# Mutating a minibinder against MqsA

The starting design was a 63-residue, three-helix minibinder that rested mainly its first and third helices against MqsA, a bacterial antitoxin and transcriptional regulator.

Target sequence: MKHFCLQCDDGTELVHERRDLSIHADEYVDNVAQVSGWHCPVCGECEFDAGEGARYTQALAALRAKANEQRAAAIRATCKNLGLRQAEAGRLLGGGA

Starting design: MKNKSKEAVDIGIAAKNAAKDGDIELAKELLKEIEEVDFDDEEKRRKAIRYYNRALKIIEELE

Folding the sequences together gives this model.
């Protein structure tokens, strides 16, 4: 069965291989190692093999959680430096959304 | 920060994956995040929008 790159949308064919994919959250960068799937040699699109998409999404969620915790820690440090109370810091953050 | 455009592309990939897996709630959540991105890179904006539209189409077909 032939696989065409939907991101290029010009008839470019995907290649089945294992390739490292980069993920990004804030200033953090991580790598999802050896993703098995159909990869575009032009744009880097991947049609993931079974279970690989979940692995990618889980890795991204973990990196995003790390970035969120670092931002929360920085806010707490700023509030401490300004003398803000812990309860007031919670209201200042607006419930984390 | 330039990370927002790259992050949006990653989120787009995750949204497409979630939609293909039938996890419609996760897919919609991730699409909402893309809608809120202030892009600083036009190439990445185009990539993210293509993933967004692909995920949205899958969601519409499942609902």
């Amino acid at each position: 069965m032939k696989h065409f790159c939907l991101q290029c949308d010009d008839g470019t064919e995907l290649v089945h291989e294992r390739r490292d994919l980069s993920i990004h959250a804030d200033e953090y960068v991580d790598n999802v190692a050896q993703v098995s799937g159909w990869h575009c040699p032009v744009c880097g699109e991947c049609e993931f093999d079974a279970g690989e998409g979940a692995r990618y999404t889980q890795a991204l969620a973990a990196l995003r959680a790390k970035a969120n915790e670092q931002r929360a820690a920085a806010i707490r440090a700023t509030c401490k430096n300004l003398g803000l109370r812990q309860a007031e810091a919670g209201r200042l953050l607006g419930g984390g959304a | 920060m330039k990370n927002k455009s790259k992050e949006a592309v990653d989120i787009g990939i995750a949204a497409k994956n979630a939609a293909k897996d039938g996890d419609i709630e996760l897919a919609k959540e991730l699409l909402k995040e893309i809608e809120e991105v202030d892009f600083d890179d036009e190439e990445k904006r185009r990539k993210a929008i293509r993933y967004y539209n692909r995920a949205l189409k899958i969601i519409e077909e499942l609902e």

Helix 1 ran from the target's I23–D26 stretch to its aromatic F48 and Y56. Helix 3 met the target's Q7 loop and acidic E45 and E47, while helix 2 reached target R64. All structures and binding effects described here were computed, not measured.

## 1. D10->L

The binder's D10, in helix 1, lay against target I23 and L60 and hydrogen-bonded to the backbone and side chain of H24. As a variant of the starting design, D10->L was a far weaker predicted binder. It could not be placed reliably on the target, plausibly because leucine's side chain cannot make those hydrogen bonds.

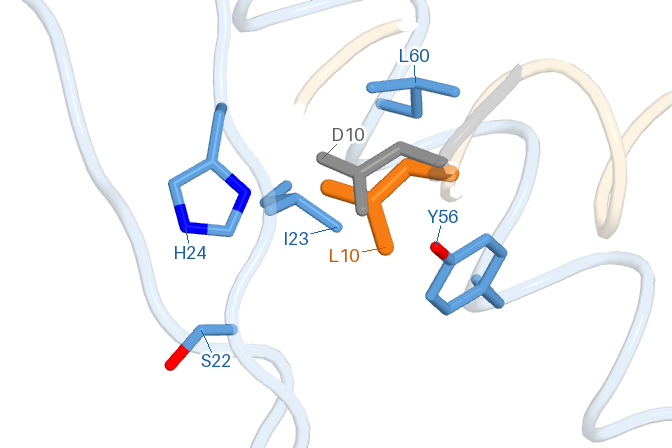
D10->L overlaid on the earlier pose, with the old side chain gray, the new one orange, and target S22, I23, H24, Y56 and L60 blue. The close-ups each come from a single predicted structure, whose polar contacts are dashed; some don't hold up in repeat predictions, and the text doesn't count them.

## 2. Y51->M

In helix 3, Y51 touched target Q7 and hydrogen-bonded to target E45. With Y51->M, the binder likely ranked below the starting design. Methionine touched only E45, and binder R54 lost its bond to Q7, suggesting that tyrosine helped organize this polar cluster.

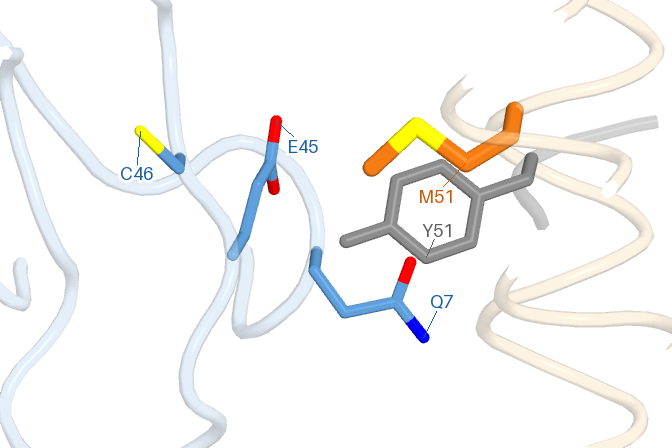
Y51->M beside target Q7, E45 and C46.

## 3. K6->L

K6, early in helix 1, rested on target H24. In this binder, K6->L left predicted binding about the same and was not kept. Leucine preserved the contact, so the charge seemed dispensable.

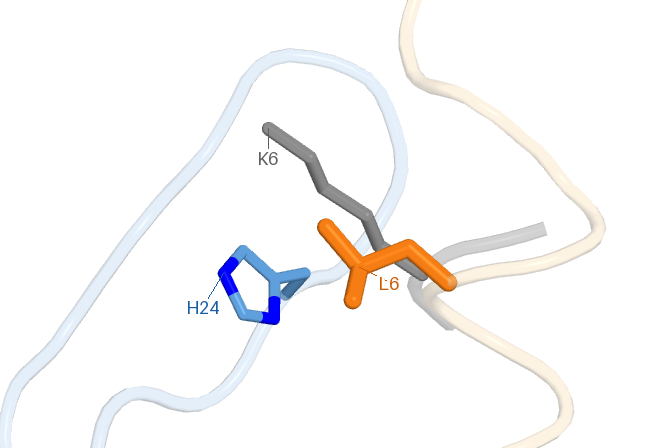
K6->L beside target H24.

## 4. K16->R

K16, in helix 1, formed a salt bridge with target E45 and a hydrogen bond to the target's C46 backbone. As a variant of the starting design, K16->R was a stronger predicted binder and became the best design so far. Arginine made the same contacts, though its broad guanidinium group may have served both partners better.

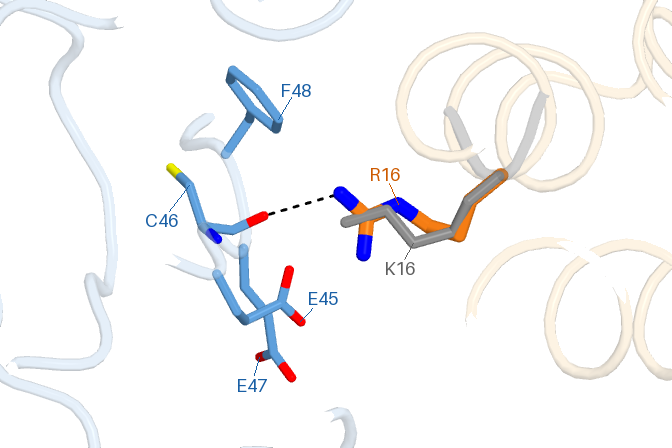
K16->R with target E45, C46, E47 and F48.

## 5. E7->R

E7, in helix 1, touched target H24 and A25, bonded to the backbone of the similarly charged D26, and paired with R64. With E7->R, the binder likely ranked far below the best design so far. Arginine kept the A25 contact and formed a salt bridge with D26, apparently a poor exchange for glutamate's other interactions.

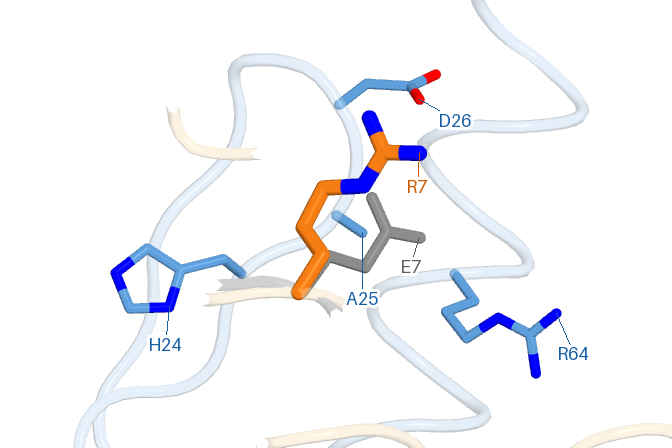
E7->R with target H24, A25, D26 and R64.

## 6. I13->M and L30->Y

I13, in helix 1, sat against target F48 and Y56, while L30, in helix 2, only grazed target R64. In this binder, I13->M with L30->Y was predicted to boost binding, and both were carried forward. Methionine retained both aromatic contacts, and tyrosine reached target T57. A more pliable fit or the added surface could have helped, but neither mutation was tried alone.

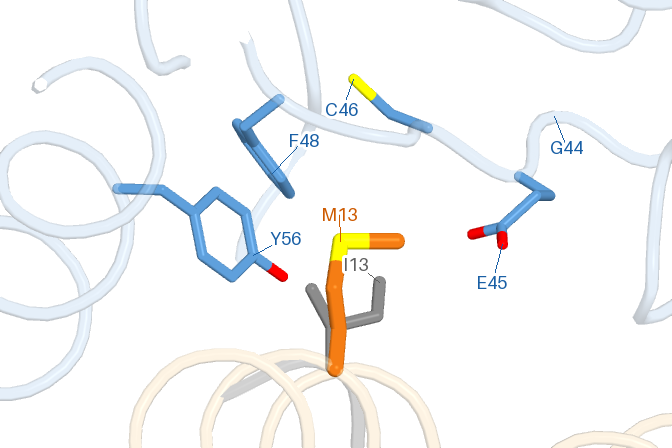
I13->M with target G44, E45, C46, F48 and Y56.

## 7. D10->L and A14->F

In helix 1, D10 hydrogen-bonded to target H24, and A14 sat against target T57. As a variant of the best design so far, D10->L with A14->F was a far weaker predicted binder. Neither new residue held a stable contact, and the binder shifted, losing contacts at target H24 and D26 while gaining others at E47 and G51. D10->L had already been damaging alone, so phenylalanine's share was unclear.

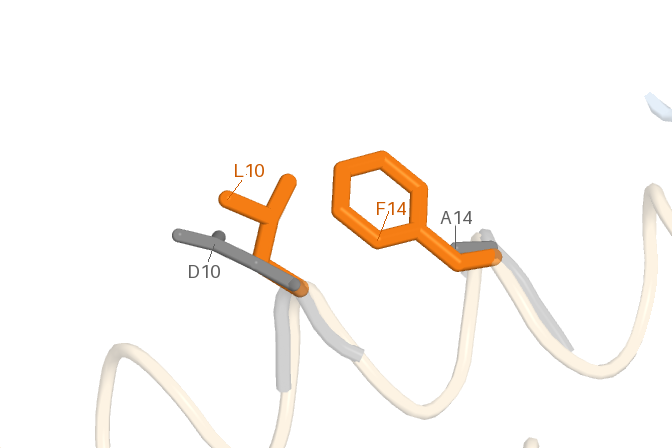
D10->L and A14->F, with the earlier binder overlaid on the mutant's pose.

## 8. R50->M

R50, in helix 3, lay along target Q7 and hydrogen-bonded to its backbone. With R50->M, the binder likely ranked far below the best design so far. Methionine still touched Q7 but lost the bond, and binder K47 and R54 lost theirs to Q7 too. One donor seemed to support a whole network.

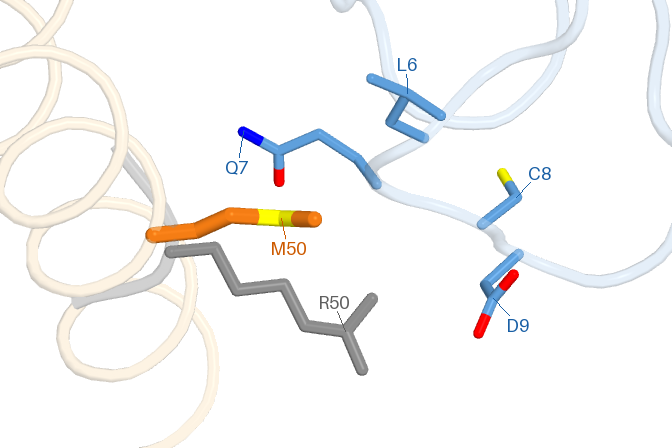
R50->M beside target L6, Q7, C8 and D9.

## 9. N17->T and Y51->Q

N17, in helix 1, touched target F48 and G53, while binder Y51 met target Q7 and E45. In this binder, N17->T with Y51->Q reduced predicted binding. Threonine kept only G53, and glutamine only the E45 hydrogen bond, while several contacts elsewhere rearranged. Lost packing at either site could have been responsible.

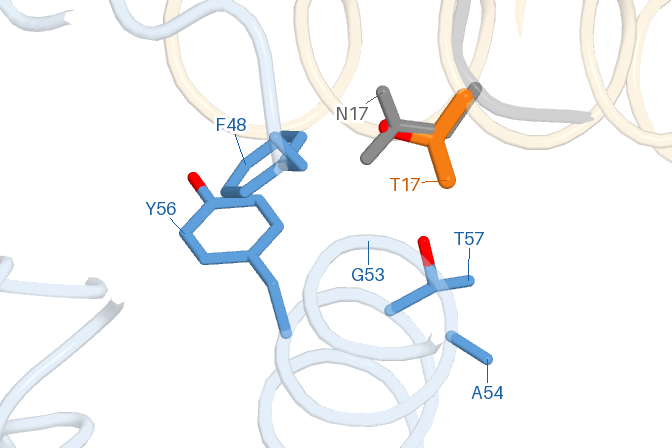
N17->T with target F48, G53, A54, Y56 and T57.

## 10. I11->F and R54->K

I11, in helix 1, touched target R64. R54, in helix 3, rested on target L6, hydrogen-bonded to Q7 and paired with E45. As a variant of the best design so far, I11->F with R54->K was a far weaker predicted binder.

Phenylalanine still touched R64, but binder E7 lost its salt bridge there. Lysine paired with target E45 and E47 but missed Q7, and binder Y51 lost its E45 bond. Either crowding near R64 or the altered hydrogen bonds might explain the drop.

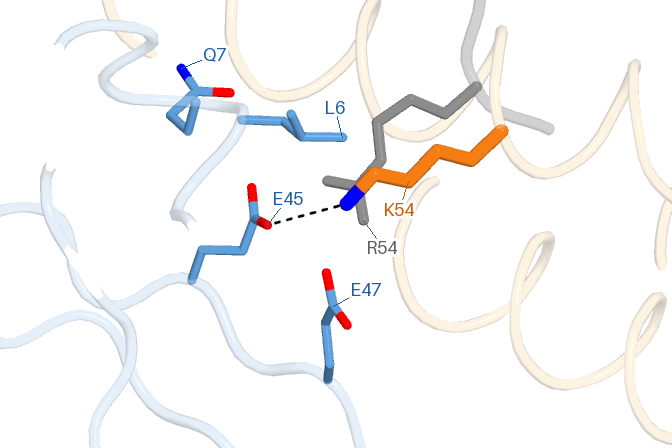
R54->K with target L6, Q7, E45 and E47.

## 11. A14->G

The methyl group of binder A14 sat against target T57. With A14->G, the binder likely ranked below the best design so far. Glycine only brushed target Y56 and T57, and binder Y30 also lost T57. Both poorer packing and glycine's tendency to loosen helices probably mattered.

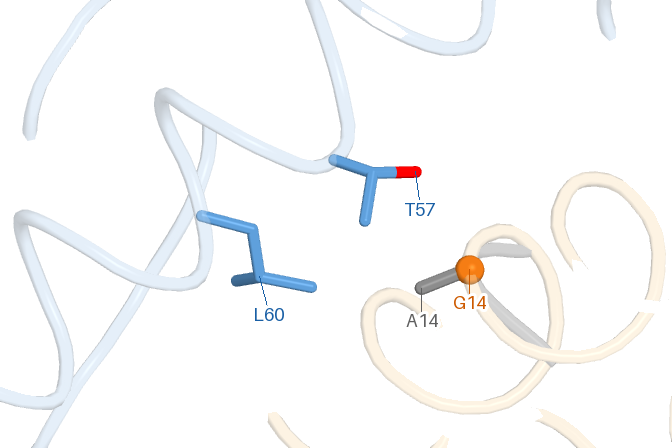
A14->G beside target T57 and L60.

## 12. R54->A

Binder R54 linked target L6, Q7 and E45. In this binder, R54->A was predicted to reduce binding. Alanine made no lasting contact, and binder R50 lost its bond to the Q7 backbone. Binder R46 gained one there, apparently too little to compensate.

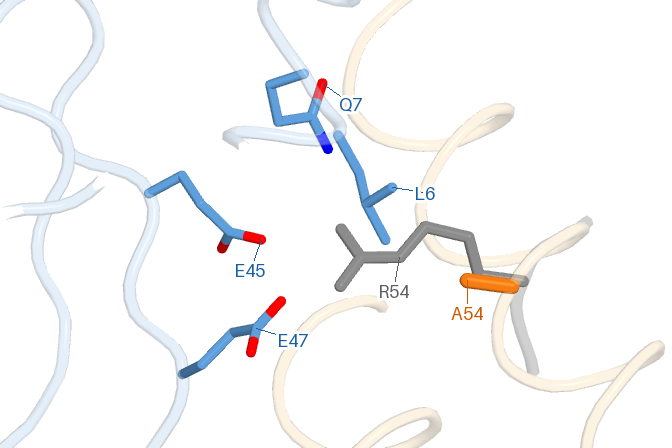
R54->A with target L6, Q7, E45 and E47.

## 13. E7->F

Binder E7 connected the target's H24–D26 stretch with its R64. As a variant of the best design so far, E7->F was a far weaker predicted binder. The ring lay against H24, A25 and D26, but the salt bridge vanished, as did the bonds from binder positions 3 and 7 to the D26 backbone. Packing seemed unable to replace these polar contacts.

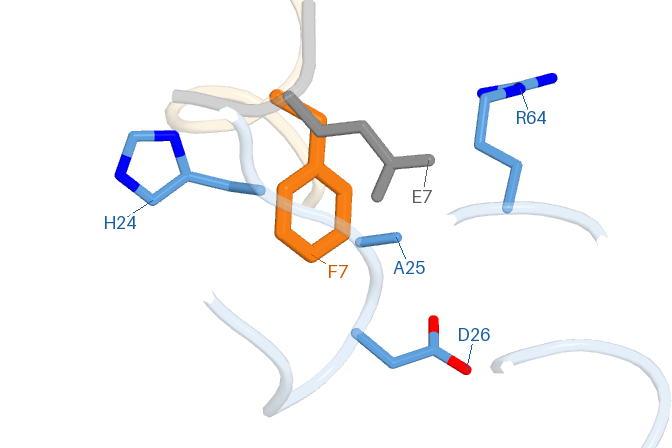
E7->F with target H24, A25, D26 and R64.

## 14. Y51->T

Binder Y51 spanned target Q7 and E45. With Y51->T, the binder likely ranked below the best design so far. Threonine scarcely reached either, and salt bridges from binder R54 to target E45 and binder E7 to target R64 disappeared. A hydroxyl apparently needed tyrosine's reach to be useful here.

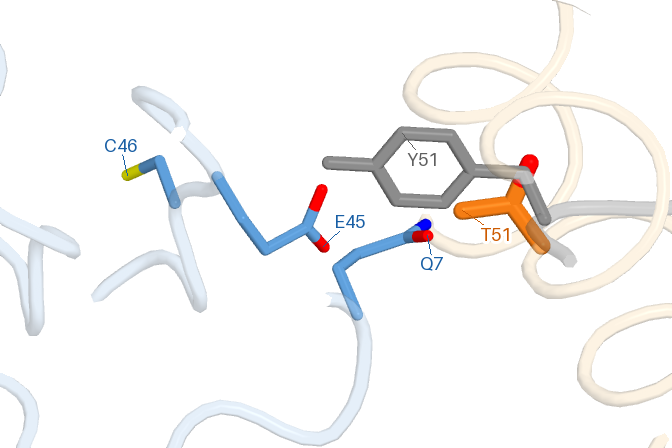
Y51->T beside target Q7, E45 and C46.

## 15. K6->Q and E7->R

Binder K6 and E7 both touched target H24, and E7 also paired with target R64. In this binder, K6->Q with E7->R reduced predicted binding. Both new residues touched H24, and arginine again paired with target D26 instead. The loss was milder than for E7->R alone, but the parent design had also changed, so glutamine could not be credited.

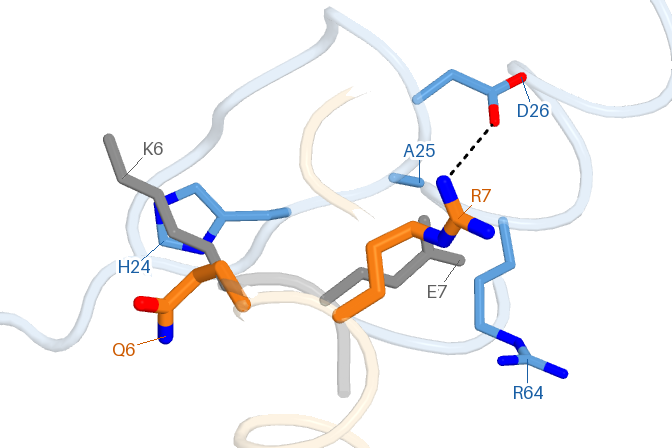
K6->Q and E7->R with target H24, A25, D26 and R64.

## 16. D10->A

Binder D10 held target H24 while touching I23 and L60. As a variant of the best design so far, D10->A was a far weaker predicted binder. Alanine retained only L60. Small and large nonpolar replacements had both fared badly, pointing to the missing hydrogen bonds more than to size.

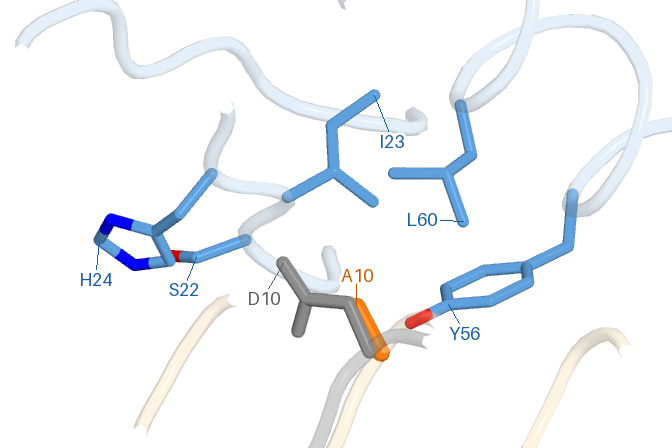
D10->A with target S22, I23, H24, Y56 and L60.

## 17. R50->K

Binder R50 touched target Q7 and donated a hydrogen bond to its backbone. With R50->K, the binder likely ranked above the best design so far, and the mutation was kept. Unlike methionine, lysine preserved both interactions. The contacts did not explain its advantage over arginine.

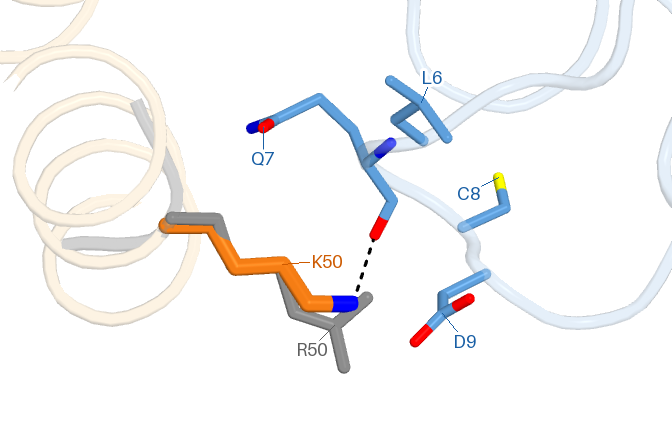
R50->K beside target L6, Q7, C8 and D9.

## 18. N17->E

Binder N17 touched target F48 and G53, and by now also bonded to the G53 backbone. In this binder, N17->E did not appreciably alter predicted binding and was not kept. Glutamate retained the packing without the bond, suggesting that packing mattered more. Binder E7 also lost its salt bridge to target R64, so that bridge alone probably did not account for E7's importance.

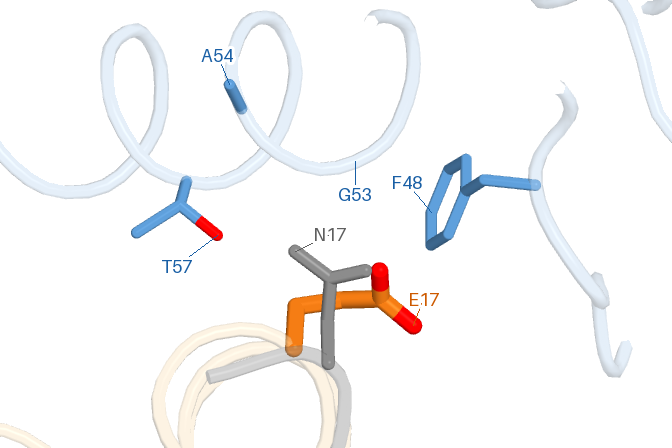
N17->E with target F48, G53, A54 and T57.

## 19. K6->N and E7->W

Binder K6 rested on target H24, and binder E7 met target H24, A25 and R64. As a variant of the best design so far, K6->N with E7->W was a far weaker predicted binder. Asparagine kept H24, while tryptophan touched only R64. Earlier mutants made tryptophan the likelier cause, though it was not tested alone.

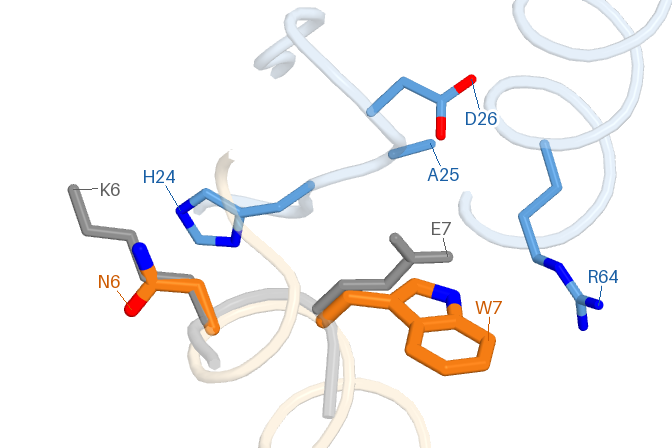
K6->N and E7->W with target H24, A25, D26 and R64.

## The final design and what MqsA wants

The best design overall came from mutant 17 and carried I13->M, K16->R, L30->Y and R50->K. Its interface was modelled with confidence, and its predicted binding was far better than the starting design's.

Final sequence: MKNKSKEAVDIGMAARNAAKDGDIELAKEYLKEIEEVDFDDEEKRRKAIKYYNRALKIIEELE

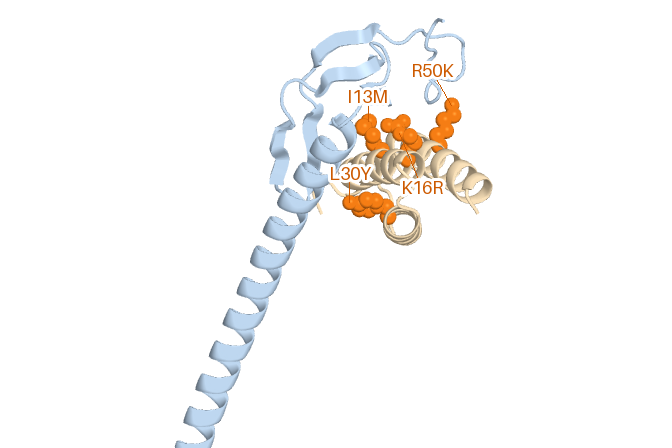
The final complex, with the target pale blue, the binder pale orange and side chains that differ from the start as orange spheres.

On helix 1, the predictions favor aspartate at position 10 to hydrogen-bond with target H24, and glutamate at 7 between target H24, A25 and R64. They favor alanine over glycine at 14, and arginine at 16 facing target E45 and the C46 backbone. Position 17 appears to need a side chain that reaches target F48, whereas position 6 accepts lysine or leucine. Methionine at 13, against the target's aromatic patch, and tyrosine at 30 in helix 2, against target T57, are supported only as a pair.

On helix 3, the predictions favor long hydrogen-bond donors around target Q7 and E45: lysine at 50, tyrosine at 51 and arginine at 54. They argue against nonpolar residues at 10 or 50, arginine or aromatic rings at 7, and smaller side chains at 51 or 54.